# Designing a minibinder against an exposed strand of CheW

An exposed β-strand poses a double chemical problem. Its backbone amides and carbonyls need hydrogen-bond partners in the right geometry, while the hydrophobic side chains beside them need covering without burying nearby charges unpaired. The site studied here, on the chemotaxis protein CheW from an Oscillospiraceae bacterium, combined such a strand with a stretch rich in valine and glutamate.

Target sequence: MEENTTQAILQASDDLSNRFLTFGIDGAVYGISLTNVLEIIGIQDITAVPNVPQHIKGLINLRGKVVPVIDTRLKMGKEERDYDSLTCIIVIDIQDMHIGLIVDRVEEVISIDLEHAAVPPKAGMEDKQFLSSVVERDNHTVLNIDLEKFMADDLRQY

Starting minibinder, 65 residues: QSLERQNELARRLIRVFRDLFPDEPELVEEIYEEARRDGRASLRRERDGMTATVAGRSYFRPFPR

Every structure described here, like every gain, loss or tie, was a computational estimate and not a measurement.

The starting binder's first strand paired with the target's strand, joining binder Leu43 and Arg45 to the backbones of target Ile40 and Leu38, respectively. Its first helix placed Leu13 against target Ile40, and Val16, Asp19 and Leu20 against target Val109, while binder Arg12 formed a salt bridge with target Glu107. Each variant carried one mutation in the binder and was compared with the incumbent, the best design up to that point.

## F63M

The F63M change seemed to do nothing to predicted binding. Phe63, in the binder's terminal loop, rested against target Leu16, and methionine kept that contact. A flexible hydrophobic chain apparently served as well as an aromatic ring. The incumbent stayed.

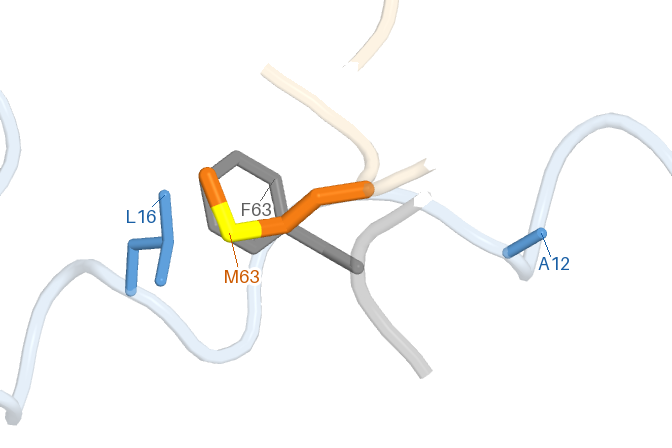
F63M with target Ala12 and Leu16, showing the old side chain in gray, the new one in orange and target residues in blue. Each close-up shows one of several predicted models, with close polar atoms joined by dashes; some don't hold up in repeat predictions, and the text doesn't count them.

## M50F

For M50F, predicted target affinity was lower than the incumbent's. Met50, on the binder's second strand, had no persistent contact with the target, yet phenylalanine left the complex without a reliable arrangement. The contacts did not explain this, though a rigid ring may have disturbed the binder's own packing. Methionine was retained.

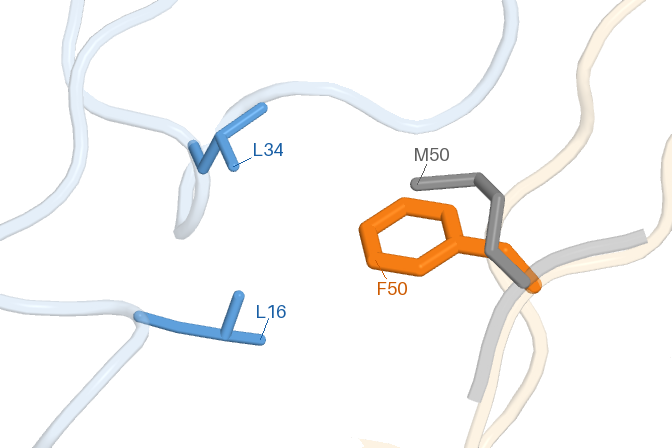
M50F with target Leu16 and Leu34.

## L43V

Of the incumbent and the L43V variant, the incumbent was predicted to bind far better. Binder Leu43 both hydrogen-bonded to the backbone of target Ile40 and lay against that residue. With valine, no dependable complex emerged. Valine generally suits strands, so its shorter reach and branching close to the backbone were the likelier problems.

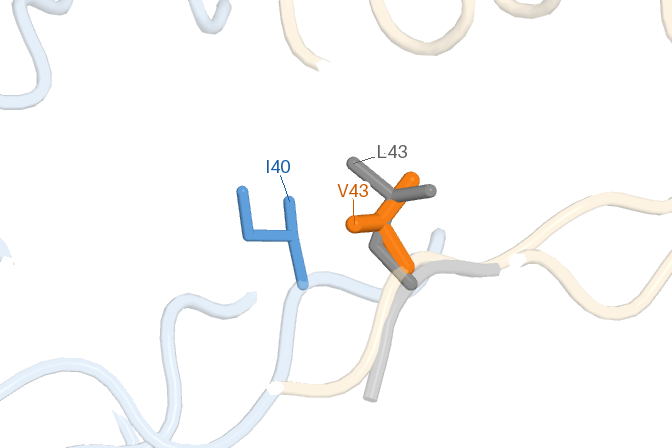
L43V with target Ile40.

## L43Y

In the L43Y variant, the modelled interaction was greatly weakened. Tyrosine replaced the leucine beside target Ile40 with a larger ring bearing a hydroxyl, and the binder's placement became uncertain. Together with valine, this suggested a space closely matched to leucine, which stayed.

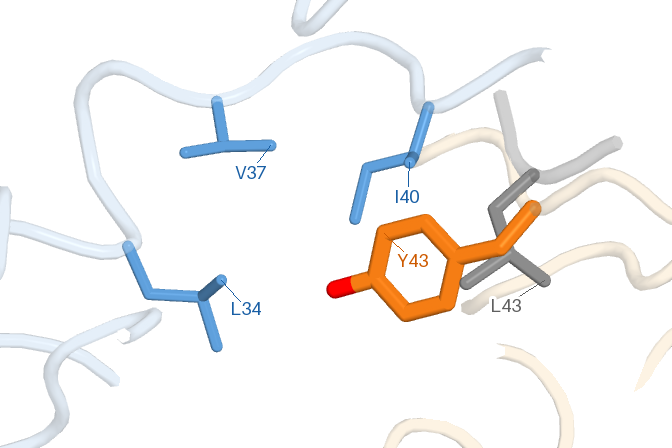
L43Y with target Leu34, Val37 and Ile40.

## R45K

Predicted binding improved with R45K. Arg45, on the binder's first strand, had hydrogen-bonded to the backbones of target Leu34 and Thr35. Lysine bonded instead to the backbone of target Val37 and nestled against that residue, while keeping both the strand pairing and the side contact with target Leu38. Elsewhere, binder Arg15 gained a salt bridge to target Glu108.

Both side chains are positive, but lysine's compact ammonium group may have suited this backbone better than arginine's broad guanidinium. The new salt bridge could also have contributed. R45K became the incumbent.

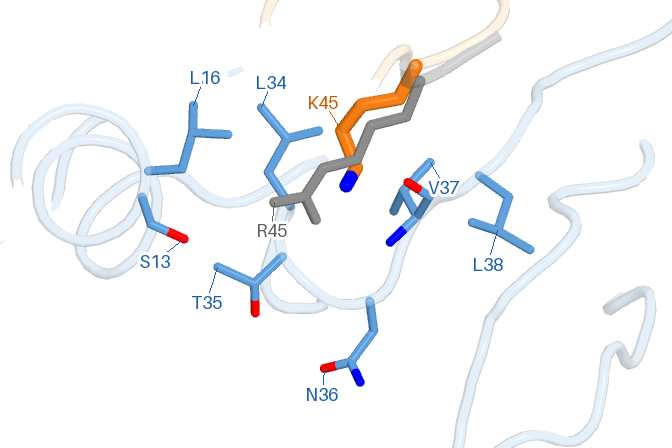
R45K with nearby target residues, including Leu34, Thr35, Val37 and Leu38.

## L13Y

The L13Y change appeared to hurt predicted binding severely. Leu13, on the binder's first helix, touched target Ile40, the same residue met by binder Leu43. With tyrosine, the complex could not be modelled convincingly, perhaps because a bulky, partly polar ring fitted poorly where helix and strand converged. The incumbent stood.

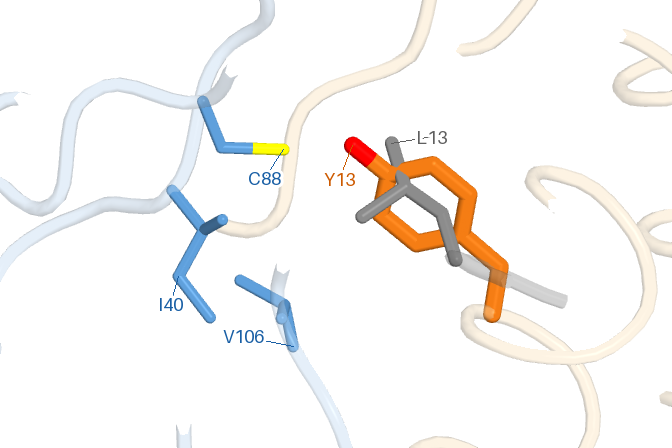
L13Y with target Ile40, Cys88 and Val106.

## I31M

With I31M, computed affinity was much higher than the incumbent's. Position 31 lay on the binder's second helix, and neither isoleucine nor methionine made lasting contact with the target, so the contacts offered no explanation. Methionine is unbranched and flexible, and it may have settled the binder's interior in a way that supported the binding face. This variant, carrying R45K and I31M, became the incumbent.

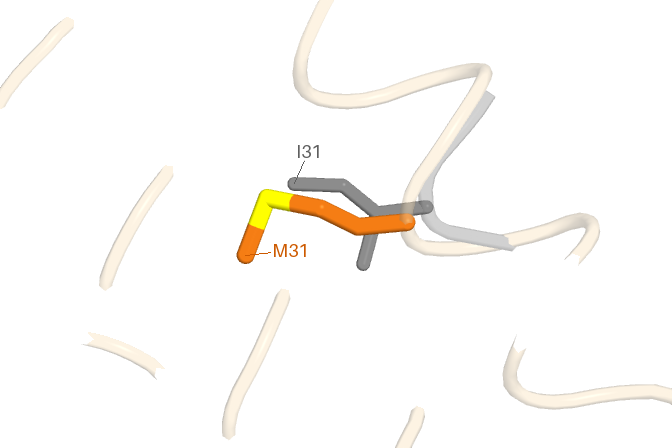
I31M, with no target residue close enough to be drawn.

## Q6E

Between the incumbent and Q6E, neither was the clearly better predicted binder. Gln6, early in the binder's first helix, had no regular target partner, and glutamate only grazed target Ser85. The added charge probably remained in solvent, and it was not carried forward.

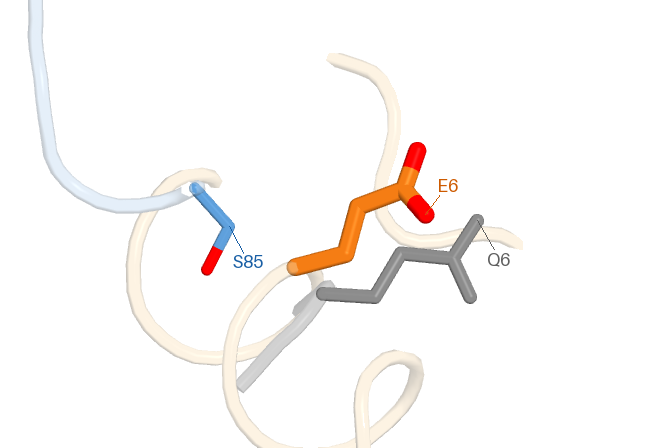
Q6E with target Ser85.

## S58D

In the S58D variant, the predicted interaction was preserved. Neither serine nor aspartate at this position on the binder's third strand engaged the target consistently, so the new charge presumably had little to attract or repel. The incumbent remained.

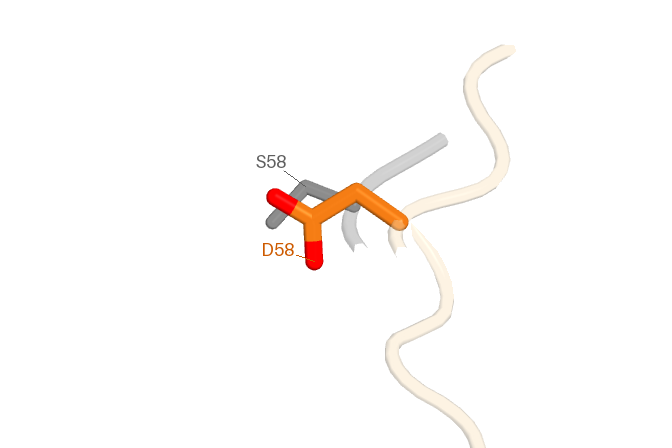
S58D, with no target residue near enough to appear.

## R65E

In terms of predicted binding, R65E was essentially unchanged. The binder's last residue had no settled target contact as arginine and merely brushed target Ala12 and Ser13 as glutamate. Tolerance of a charge reversal suggested an exposed terminus of little importance to the interface. Arginine stayed.

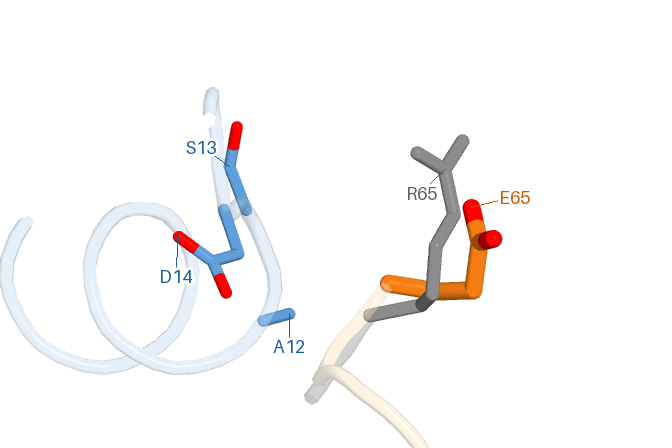
R65E with target Ala12, Ser13 and Asp14.

## L20W

The L20W change seemed to do considerable harm to predicted binding. In the incumbent, Leu20 on the binder's first helix lay against target Leu34 and Val109. Tryptophan still touched both, but binder Arg15 lost its salt bridge to target Glu108, and binder Asp19 no longer rested against target Val109. The large indole may have nudged the helix out of place, keeping its own contacts at its neighbours' expense. Leucine was kept.

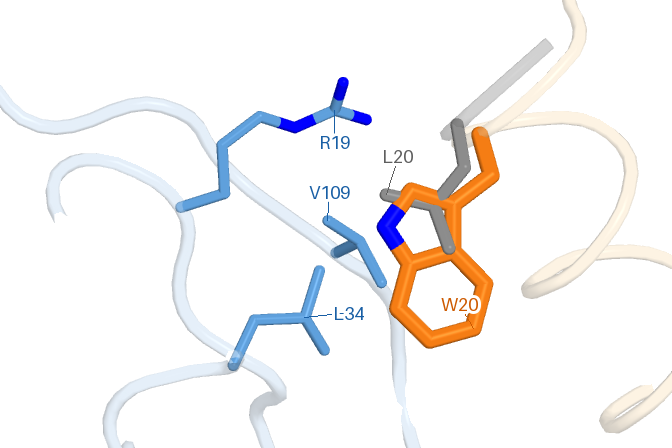
L20W with target Arg19, Leu34 and Val109.

## L13G

For L13G, expected affinity fell far below the incumbent's. Glycine removed the side chain that had met target Ile40, and no trustworthy binding geometry remained. It probably left a cavity and loosened the helix as well. With tyrosine also disfavored, the position appeared to need a medium-sized hydrophobic residue.

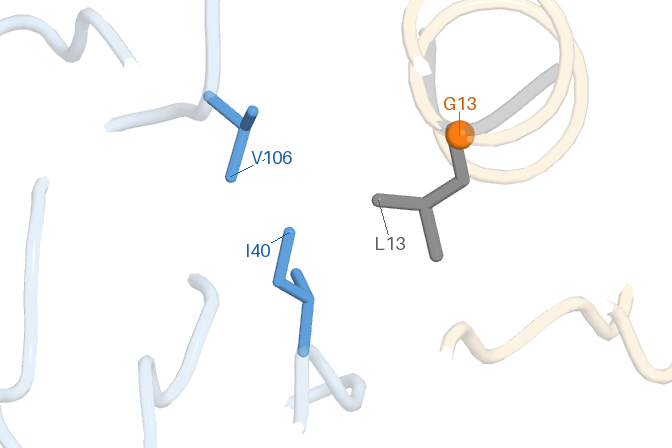
L13G with target Ile40 and Val106.

## L43Y revisited

Of the incumbent and L43Y, now made alongside R45K and I31M, the incumbent was again the far better predicted binder. Where leucine had paired with and covered target Ile40, tyrosine once more gave no well-defined complex. The adopted mutations evidently had not made this position more accommodating.

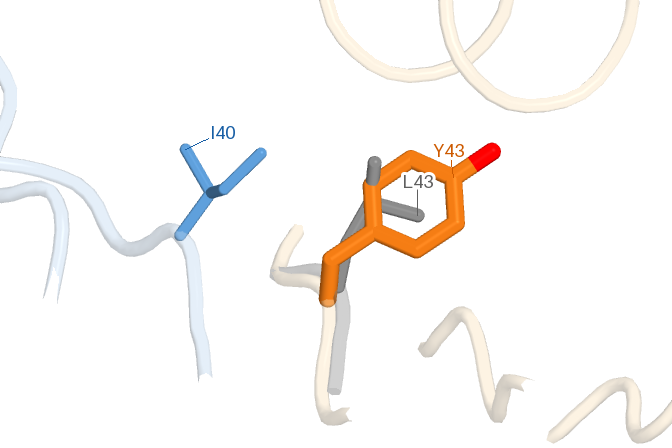
L43Y with target Ile40.

## L20D

In the L20D variant, the computed interaction was sharply weakened. Aspartate put a short, charged side chain where leucine had met target Leu34 and Val109, and the binder could no longer be placed with confidence. Shielding a carboxylate from water against hydrocarbon is costly. Read with L20W, this suggested that both size and hydrophobicity mattered, and Leu20 stayed.

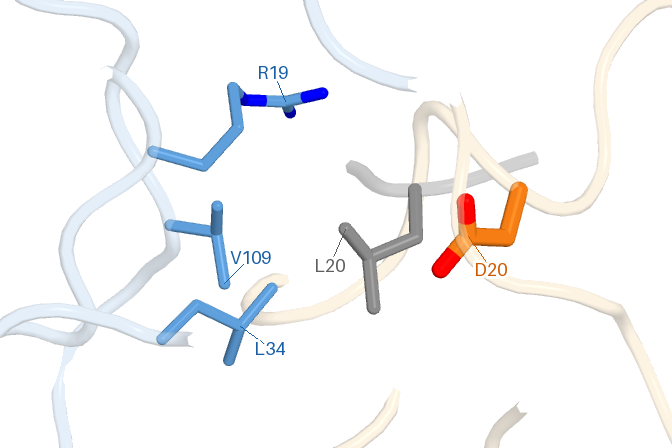
L20D laid onto the earlier design's pose, with target Arg19, Leu34 and Val109.

## R44P

Predicted binding was badly impaired by R44P. Binder Arg44 had lain against target Glu39, close to the like charge of target Arg63. Proline removed that repulsion, yet no credible complex was found. Its ring restricts the backbone and probably distorted the strand between Leu43 and Lys45, the binder residues that paired with the target. The mutation was dropped.

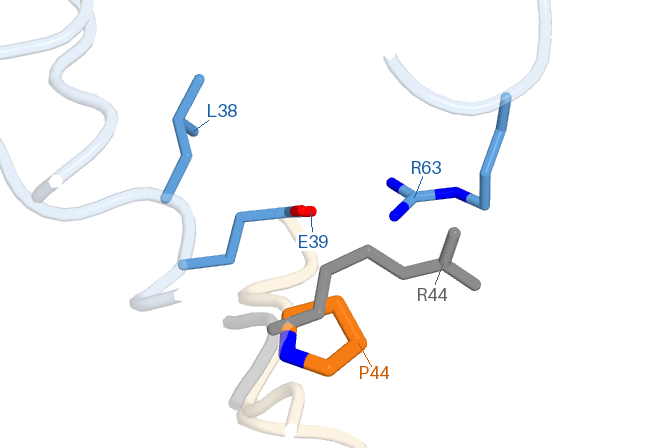
R44P with target Leu38, Glu39 and Arg63.

## L43H

The L43H change appeared highly damaging to predicted binding. Histidine offered a polar ring in place of leucine's contact with target Ile40, and the complex was again unresolved. Valine, tyrosine and histidine could all in principle make the same backbone hydrogen bonds, so their shared losses pointed to side-chain fit. Leu43 remained.

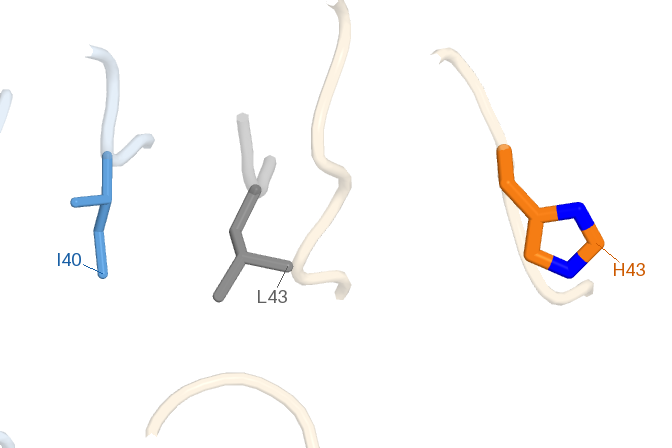
L43H laid onto the earlier design's pose, with target Ile40.

## D19P

With D19P, modelled affinity was far lower than the incumbent's. Binder Asp19 had hydrogen-bonded through its backbone to target Arg19, and had both touched target Val109 and bonded to its backbone, despite sitting near the like charge of target Glu108. Proline sustained none of this.

Binder Arg15 also lost target Glu108, binder Val16 lost target Leu21, and binder Leu20 lost target Leu34. Proline lacks the amide hydrogen that a helix uses, so these wider losses plausibly reflected a distorted helix. The incumbent stayed.

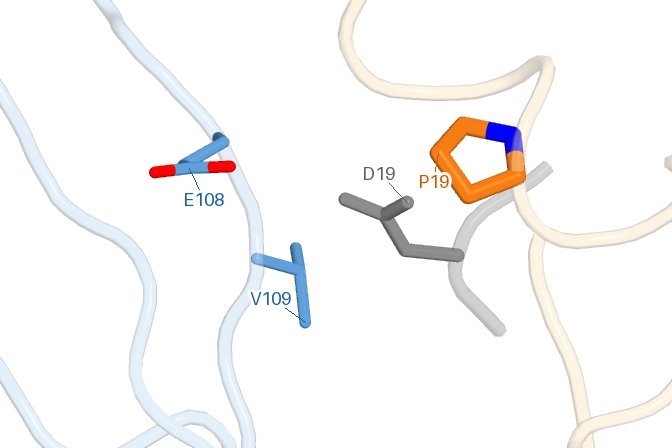
D19P with target Glu108 and Val109.

## R18A

Neither R18A nor the incumbent had a clear advantage in predicted binding. Although on the binder's first helix, Arg18 had no stable target contact, nor did alanine. The position probably faced away from the interface, and helix-friendly alanine cost little. The mutation was not adopted.

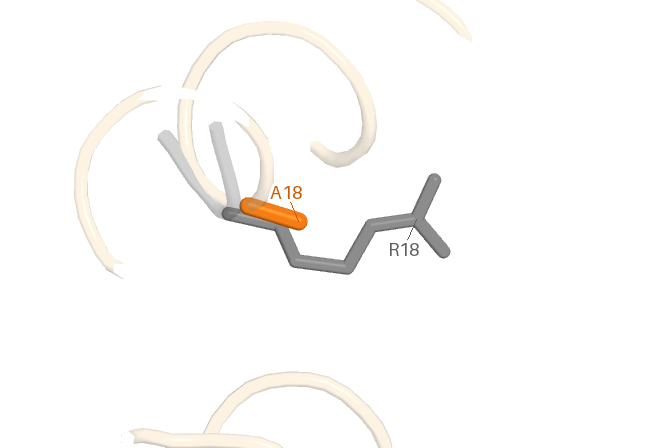
R18A, with no target residue within drawing range.

## The resulting design

The best design overall carried R45K and I31M. It was predicted to bind far better than the starting design, with a confidently modelled interface.

Final sequence: QSLERQNELARRLIRVFRDLFPDEPELVEEMYEEARRDGRASLRKERDGMTATVAGRSYFRPFPR

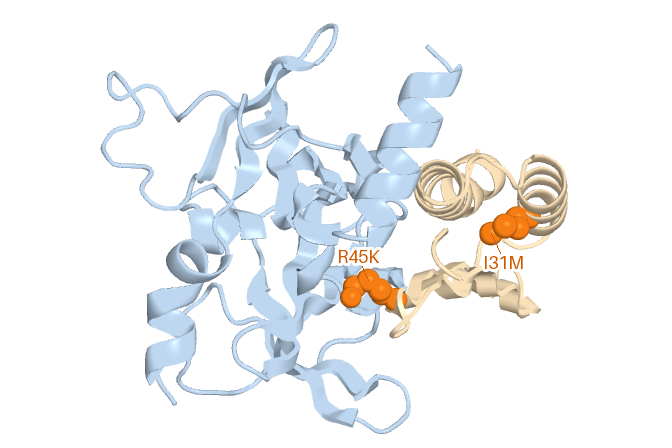
The whole final complex, with the target in pale blue, the binder in pale orange and the side chains that differ from the start as orange spheres.

## What this target wanted from a binder

The predictions favored an intact strand paired with target Leu38 and Ile40, with leucine at binder position 43 and lysine at 45. Alongside it, they favored a helix presenting medium-sized hydrophobic side chains: binder Leu13 against target Ile40, and binder Leu20 against target Leu34 and Val109. Binder Val16 extended that surface, Asp19 supplied hydrogen bonds, and Arg12 and Arg15 met target Glu107 and Glu108, although positions 12, 15 and 16 were never varied.

Away from the contacts, the predictions preferred methionine to isoleucine at binder position 31 and to phenylalanine at 50, for uncertain reasons. They were indifferent to the mutations tried at 6, 18, 58, 63 and 65. They argued most strongly against proline at 19 or 44, and against replacing binder Leu13, Leu20 or Leu43 with the smaller, bulkier or more polar residues tested there.